A protein surface that mixes aromatic and aliphatic side chains with charged groups and exposed loop backbone poses a double problem: a binder has to cover the nonpolar groups while offering partners to the polar atoms it removes from water. The site examined here, on the chi subunit of bacterial DNA polymerase III, is a surface of this kind.

The target sequence was: MSDITFYVLPTASQHERYVFTCKLIEKAYRTGVFCYVLTDDNAQSQRIDDLLWTFRAGSFIPHQIYVGEAPAIPQVLIGTLPPPKDWQNTVLNLSSNCTTANRVLEILDNSEATKATGRQRYRQYKDAGHELTTHKM

The starting design, a helical minibinder of 81 residues, was: GEEEEKAEEKLRRVLPRFVRELKRRLKASGFDEDDVEEYVELLGDRFAEWLKRSKRFEKMSDREADRLVNERVELLVAALQ

Predicted complex (target, then binder):
């Protein structure tokens, strides 16, 4: 059973969705939590990787694209593969698929495609008995 | 230009300070020498990459850069413990 939190953004902007994702990553990082960002493909992973370098001045957050070998340092990981063992506390889900972790953060923008897949995942989580919370931003 | 030369000078000064402070703090926290060398190398590489990409770092005063280094080293050492 996971704690699933949906953040529903008023914007249809993918860029703003990814900036919000980076802000959540930073919030977690400041408490000592290194998030895993689950993506659908390498292009999506690369955009998050690039944005984390620059989304806020003064925000140094070590991160790397995960391709199957867990790093020796605690850093944020971004990838299409399931998170490695020590990165299963908090997963930010940008992918089309449901996932499990102690906490799952679902970040939805207001685009029709993102809303449609988000509704499907919400139902799947609910049917599976997970704890669901929704924040309209 | 003069702005680019100042930014390059800050990079040459700030990165070694980050590496030195990180190493000092890790040793003081009781990490063994091999772990210290590995963490300093890996985190130093990530910090250098961040410095190269950060637009706002080029505008920071030396004092602001030093505070950033101290703050980030403290956070990283705590996270490694």
């Amino acid at each position: 059973m996971s704690d699933i939190t949906f953040y529903v953004l008023p914007t249809a902007s993918q860029h703003e969705r990814y900036v919000f994702t980076c802000k959540l990553i930073e919030k977690a990082y400041r408490t000592g939590v290194f998030c895993y960002v689950l993506t659908d493909d390498n292009a999506q992973s690369q955009r998050i990787d690039d944005l984390l370098w620059t989304f806020r001045a003064g925000s140094f957050i070590p991160h790397q694209i995960y391709v199957g070998e867990a790093p020796a340092i605690p850093q944020v990981l971004i990838g299409t593969l399931p998170p490695p063992k020590d990165w299963q506390n908090t997963v930010l889900n940008l992918s089309s698929n449901c996932t499990t972790a102690n906490r799952v953060l679902e970040i939805l923008d207001n685009s029709e495609a993102t809303k449609a897949t988000g509704r499907q995942r919400y139902r799947q989580y609910k049917d599976a008995g997970h704890e669901l919370t929704t924040h309209k931003m | 230009g003069e702005e680019e030369e100042k930014a390059e000078e800050k990079l040459r000064r700030v990165l070694p300070r980050f590496v030195r402070e990180l190493k000092r703090r890790l040793k003081a926290s009781g990490f063994d020498e091999d772990d210290v060398e590995e963490y300093v190398e890996l985190l130093g590489d990530r910090f250098a990459e961040w410095l190269k990409r950060s637009k706002r770092f080029e505008k920071m005063s030396d004092r602001e850069a030093d505070r950033l280094v101290n703050e980030r080293v403290e956070l990283l050492v705590a996270a490694l413990q």

All structures and substitution effects were computed, and none was measured experimentally. Each variant carried one substitution and was compared with the best design up to that point, termed the reference.

## Variant 1: R46I

R46I was evaluated for its effect on binding, and the prediction was unfavorable. It replaced a long, cationic side chain in binder helix 2 with a branched hydrocarbon. Neither design could be placed reliably on the target, so contacts could not explain the result.

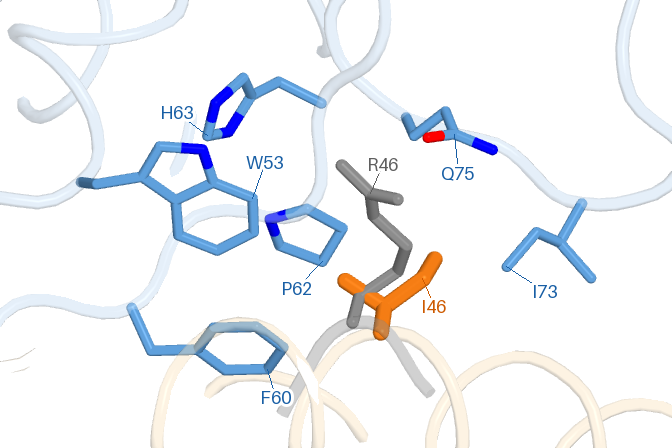
Binder R46I near target W53, F60, P62 and H63, with the old side chain in gray, the new one in orange and target residues in blue. Dashes in these pictures mark polar contacts in a single prediction; the text goes by what most predictions agree on, which may be fewer bonds.

## Variant 2: L80P

For binding to the target, L80P was predicted to be detrimental. Proline lacks an amide hydrogen and may have disturbed the end of binder helix 4, but the binding mode was uncertain with either residue.

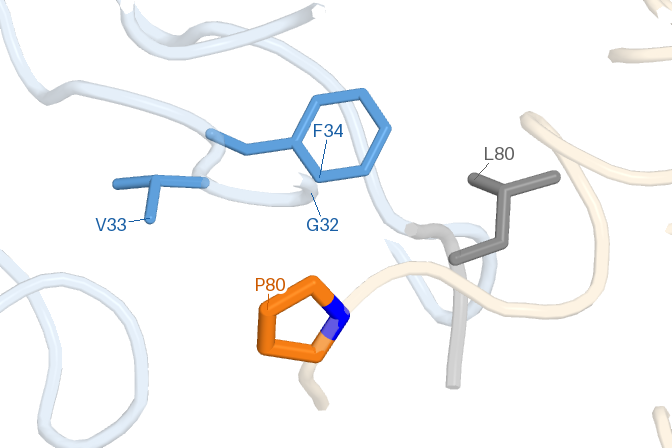
Binder L80P near target G32, V33 and F34, with the old binder superimposed on the new pose.

## Variant 3: R53Q

When R53Q was introduced, the computed verdict for binding was impairment. The substitution removed a positive charge from binder helix 2. With no dependable model of either complex, the loss could not be tied to a target partner.

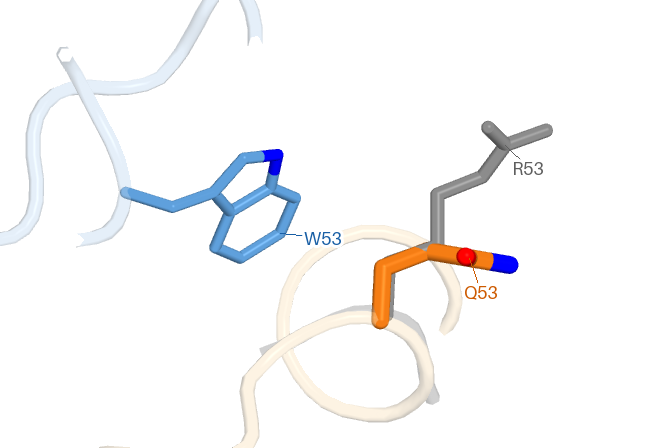
Binder R53Q beside target W53, with the old binder overlaid on the new pose.

## Variant 4: L76A

Taken on its own, L76A appeared to disfavor binding in the model. Alanine removed most of a nonpolar side chain from binder helix 4. Both placements were uncertain, leaving open whether the fold or the interface suffered.

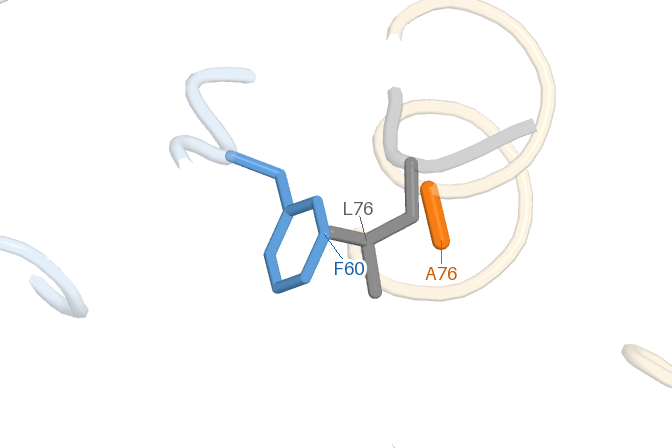
Binder L76A beside target F60, with the old binder aligned to the new pose.

## Variant 5: F18Y

The predicted affinity of the F18Y variant seemed lower than that of the reference. Tyrosine added a hydroxyl to an aromatic ring in binder helix 1, but no trustworthy contacts were available to interpret the change.

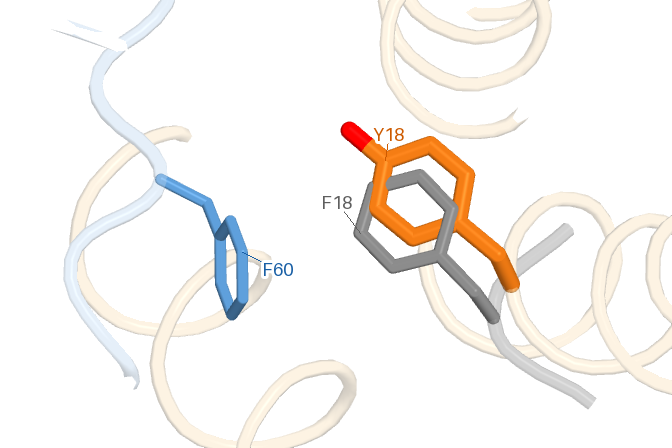
Binder F18Y shown with target F60.

## Variant 6: F47Q

F47Q was assessed for binding, and the computed call was unfavorable. A polar amide took the place of an aromatic ring in binder helix 2. This may have cost hydrophobic packing, although neither design had a well-defined position on the target.

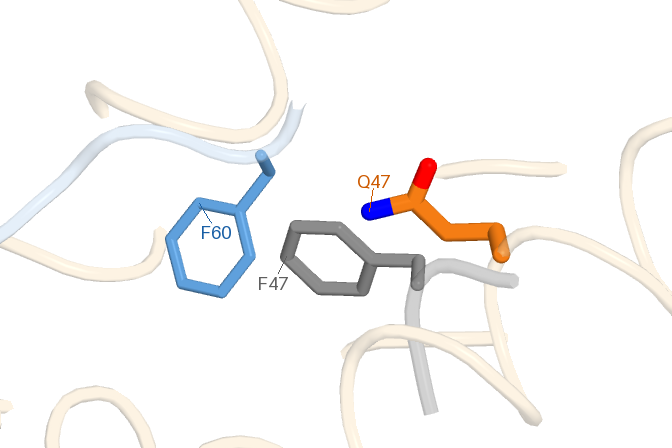
Binder F47Q shown with target F60.

## Variant 7: E38F

For modelled binding, E38F was detrimental. Exchanging a carboxylate in binder helix 2 for a phenyl ring left the binding mode unresolved and gave no structural explanation. The starting design remained the reference.

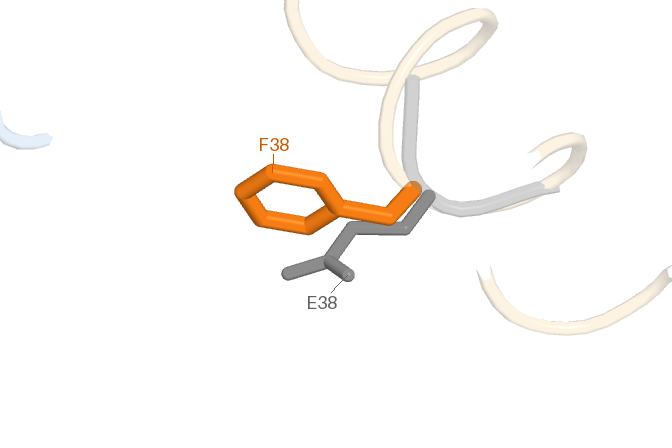
Binder E38F, with the old binder overlaid on the new pose and no target residue near enough to draw.

## Variant 8: A79V

With A79V introduced, the predicted verdict for binding was improvement. The alanine design had no reliable placement, whereas the valine, in binder helix 4, lay against target Y29, G32 and F34. Its two additional methyl groups probably supplied enough nonpolar surface to engage this aromatic patch and help settle the binder in one orientation. A79V was carried forward.

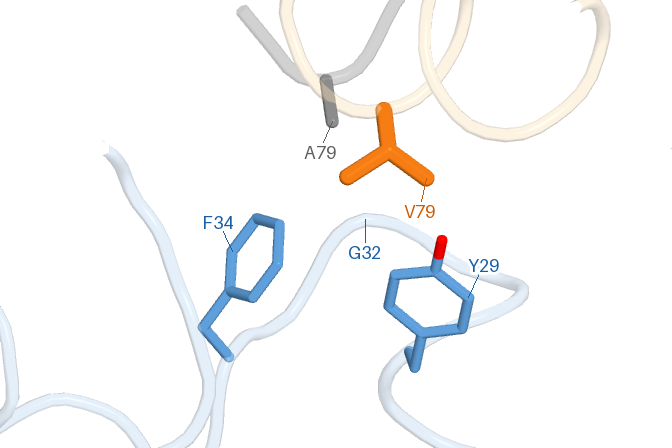
Binder A79V with target Y29, G32 and F34.

## Variant 9: W50F

By itself, W50F appeared neutral for predicted binding. In binder helix 2, the tryptophan had covered target W53, G58, S59 and F60 and formed a hydrogen bond to the S59 backbone. Phenylalanine kept the packing without that bond, and binder R72 gained contact with target F60. An aromatic ring therefore seemed sufficient in this background, though the added contact may have offset a loss. The reference retained W50.

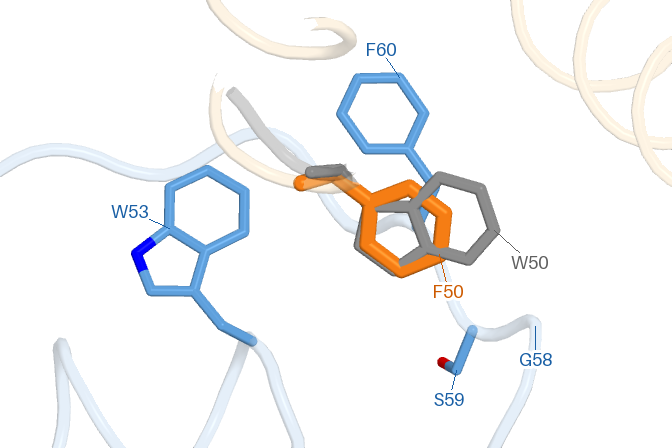
Binder W50F with target W53, G58, S59 and F60.

## Variant 10: R53Q

The computed affinity of the R53Q variant, now made in the A79V background, seemed lower than that of the reference. Binder R53 had formed a salt bridge with target D50 while resting against target W53. Glutamine preserved the tryptophan contact, but a neutral amide cannot form an ion pair, which made the lost salt bridge the likely cause.

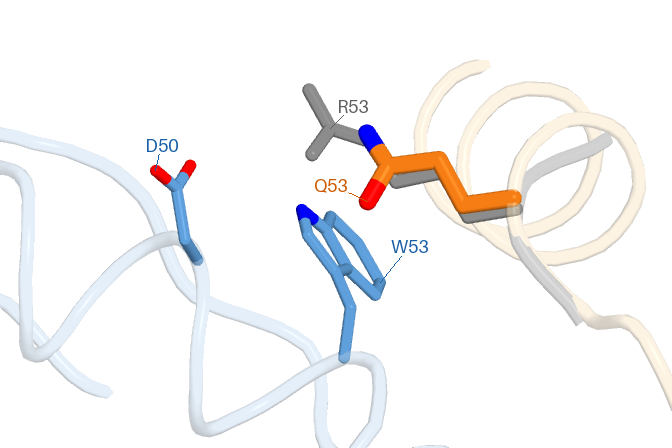
Binder R53Q with target D50 and W53.

## Variant 11: R46Q

R46Q was evaluated for binding, and the prediction was favorable. The arginine in binder helix 2 had contacted target W53 and F60 and hydrogen-bonded to the H63 backbone. Glutamine kept these interactions and added packing against target P62 and a hydrogen bond to target Q75, although binder L75 lost contact with target R30. A shorter side chain able both to donate and to accept hydrogen bonds apparently suited this partly polar spot. R46Q joined A79V in the reference.

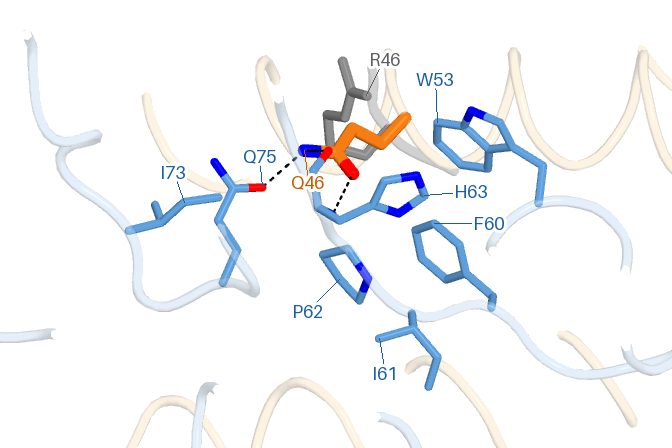
Binder R46Q among target W53, F60, P62, H63 and Q75.

## Variant 12: F47W

For binding to the target, F47W was computed to be detrimental. Both rings, projecting from binder helix 2, met target F60, so the contacts did not explain the difference. The larger indole found no additional partner and may have been harder to accommodate.

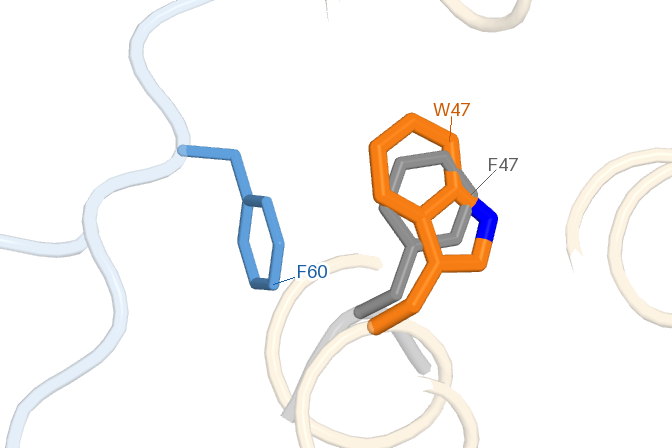
Binder F47W beside target F60.

## Variant 13: L43S

When L43S was introduced, the predicted result was a severe impairment of binding. The leucine in binder helix 2 had lain against target P62 and I73, and with serine the complex could no longer be modelled with confidence. A small hydroxyl side chain is a poor match for those hydrocarbon surfaces, suggesting that leucine had served as a hydrophobic anchor.

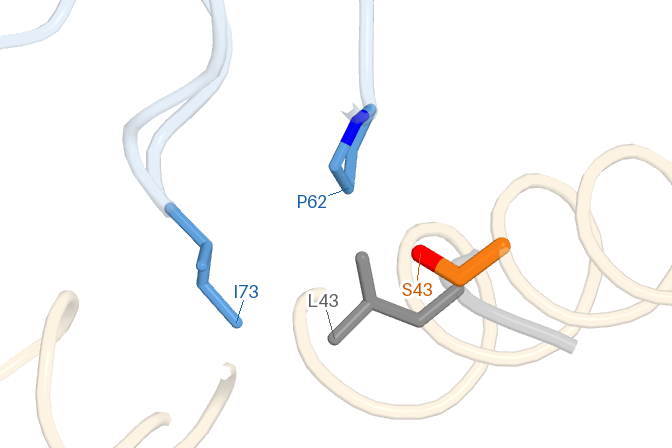
Binder L43S with target P62 and I73.

## Variant 14: R53N

Taken alone, R53N appeared to disfavor predicted binding strongly. Asparagine lost both the salt bridge to target D50 and the packing against target W53, and only grazed target T54. Binder Q46 also lost its contact with target W53. The penalty exceeded that seen earlier for glutamine, which had still reached the tryptophan, so both length and charge probably mattered here.

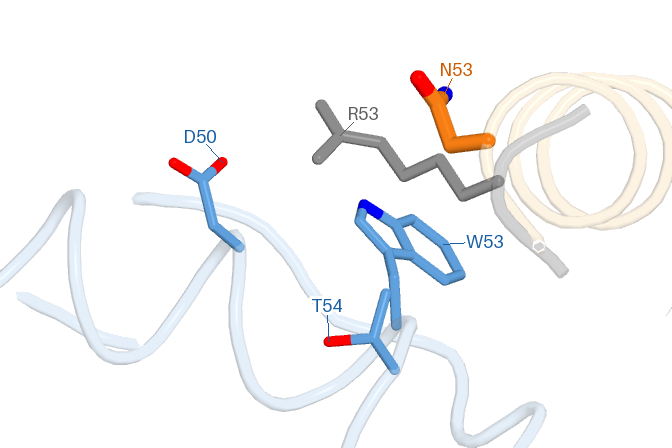
Binder R53N with target D50, W53 and T54.

## Variant 15: E38N

The expected affinity of the E38N variant seemed about the same as that of the reference. The glutamate in binder helix 2 had touched target A72, whereas asparagine had no persistent partner, and binder L75 regained contact with target R30. These changes were presumably minor or cancelled each other. The reference kept E38.

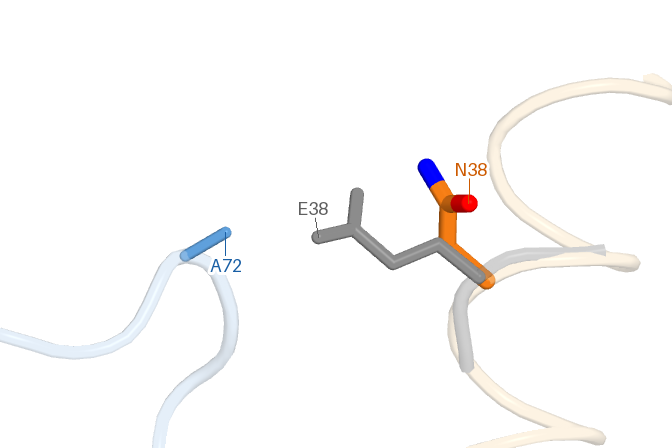
Binder E38N shown with target A72.

## Variant 16: S54N

S54N was examined for its effect on binding, and the computed call was favorable. The serine, in the binder loop following helix 2, had made no lasting contact with the target. Asparagine formed a hydrogen bond to the backbone of target W53, and binder F18 gained packing against target F60. The longer polar side chain plausibly bridged a gap that serine could not. S54N was retained along with R46Q/A79V.

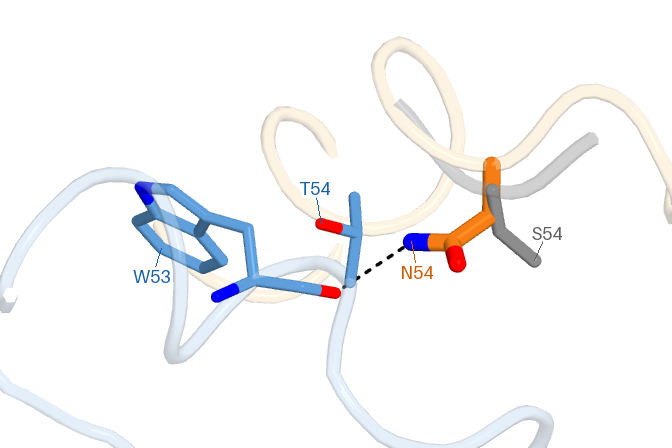
Binder S54N with target W53 and T54.

## Variant 17: W50M

For predicted binding, W50M was highly detrimental. In this reference, binder W50 hydrogen-bonded to the backbone of target W53 and S59 and covered target W53, G58, S59 and F60. Methionine kept only the packing against W53 and F60.

New contacts elsewhere did not compensate: binder N54 bonded to the backbone of target R56, while binder R56 bonded to the backbone of target F55 and lay against target R56. Because phenylalanine had been tolerated earlier without a hydrogen bond, the likelier cause was the loss of a flat ring over target G58 and S59.

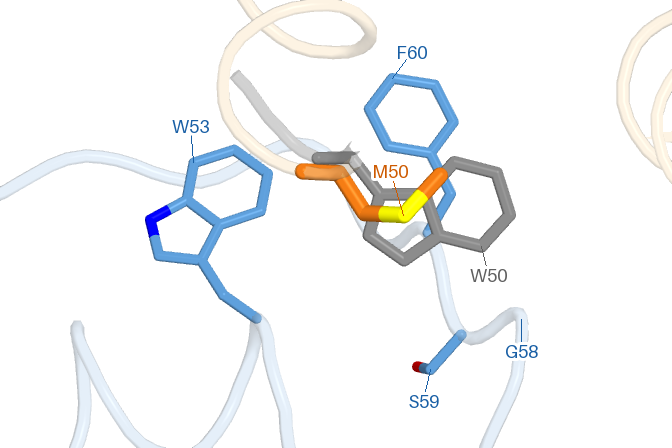
Binder W50M with target W53, G58, S59 and F60.

## Variant 18: V79F

With V79F introduced, the modelled verdict for binding was impairment. The valine in the reference contacted target Y29 and F34, whereas phenylalanine contacted Y29 and G32. Along the same helix, binder R72 gained contact with target F60 and binder L76 lost it. The bulky ring may have shifted helix 4, consistent with a position that needed more volume than alanine but less than phenylalanine.

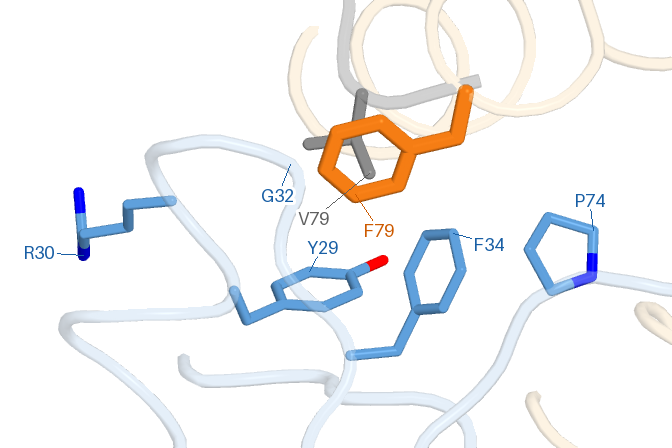
Binder V79F with target Y29, R30, G32, F34 and P74.

## Variant 19: L80Y

On its own, L80Y appeared to favor binding in the prediction. The leucine near the end of binder helix 4 had touched only target P74. Tyrosine spread across target F34, I73 and P74 and hydrogen-bonded to the P74 backbone, while binder L43 lost contact with target I73. A broad ring with a polar tip probably suited a patch where nonpolar side chains adjoin exposed backbone. L80Y was carried forward.

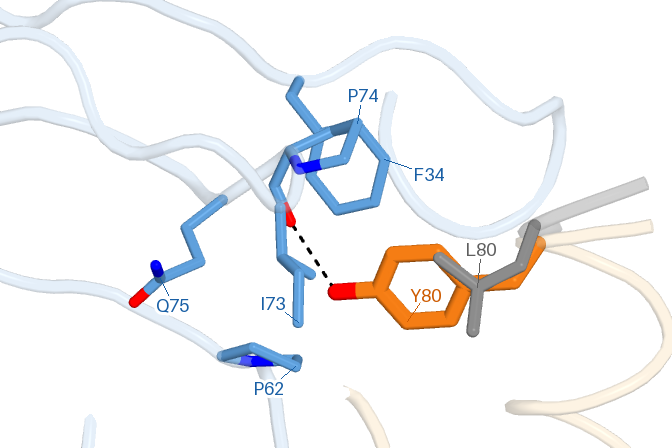
Binder L80Y among target F34, P62, I73, P74 and Q75.

## Final design and site preferences

The best design overall carried R46Q/S54N/A79V/L80Y. It was predicted to bind far better than the starting design, and its interface was modelled with confidence.

Its sequence was: GEEEEKAEEKLRRVLPRFVRELKRRLKASGFDEDDVEEYVELLGDQFAEWLKRNKRFEKMSDREADRLVNERVELLVAVYQ

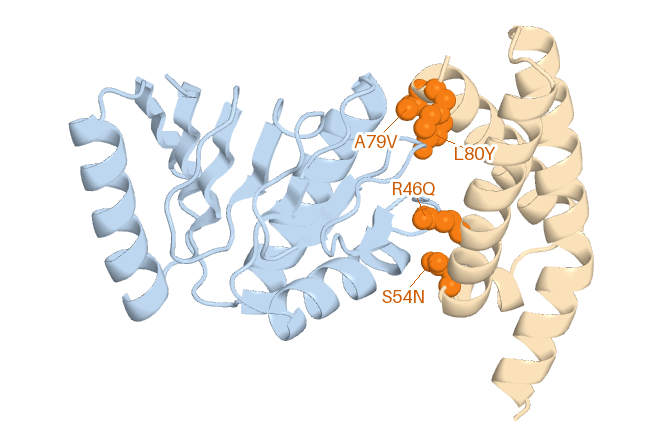
The whole final complex, with the target in pale blue, the binder in pale orange and side chains that differ from the start as orange spheres.

The predictions favored a binder that covered target W53, F60 and P62 and the adjoining nonpolar surface with helices 2 and 4, while supplying hydrogen bonds to the target backbone. On binder helix 2, they favored a hydrophobic leucine at 43, a neutral glutamine at 46 to pair with target H63 and Q75, phenylalanine at 47 against target F60, and an aromatic ring at 50. A long cation was preferred at binder position 53, opposite target D50, followed by an asparagine at 54 that reached the target backbone. On binder helix 4, they favored leucine at 76 against target F60 and P62, a medium-sized valine at 79 against target Y29 and F34, and tyrosine at 80 for both packing and hydrogen bonding.

The predictions disfavored shrinking the nonpolar side chains at binder positions 43 and 76, removing the ring at 47 or 50, and neutralizing or shortening the side chain at 53. They also argued against excess bulk at 47 and 79. Isoleucine at 46, proline at 80, tyrosine at 18 and phenylalanine at 38 were disfavored too, though only in designs of uncertain placement, and position 38 tolerated asparagine. In general, added size was favored where the side chain reached further nonpolar surface or a backbone partner on the target.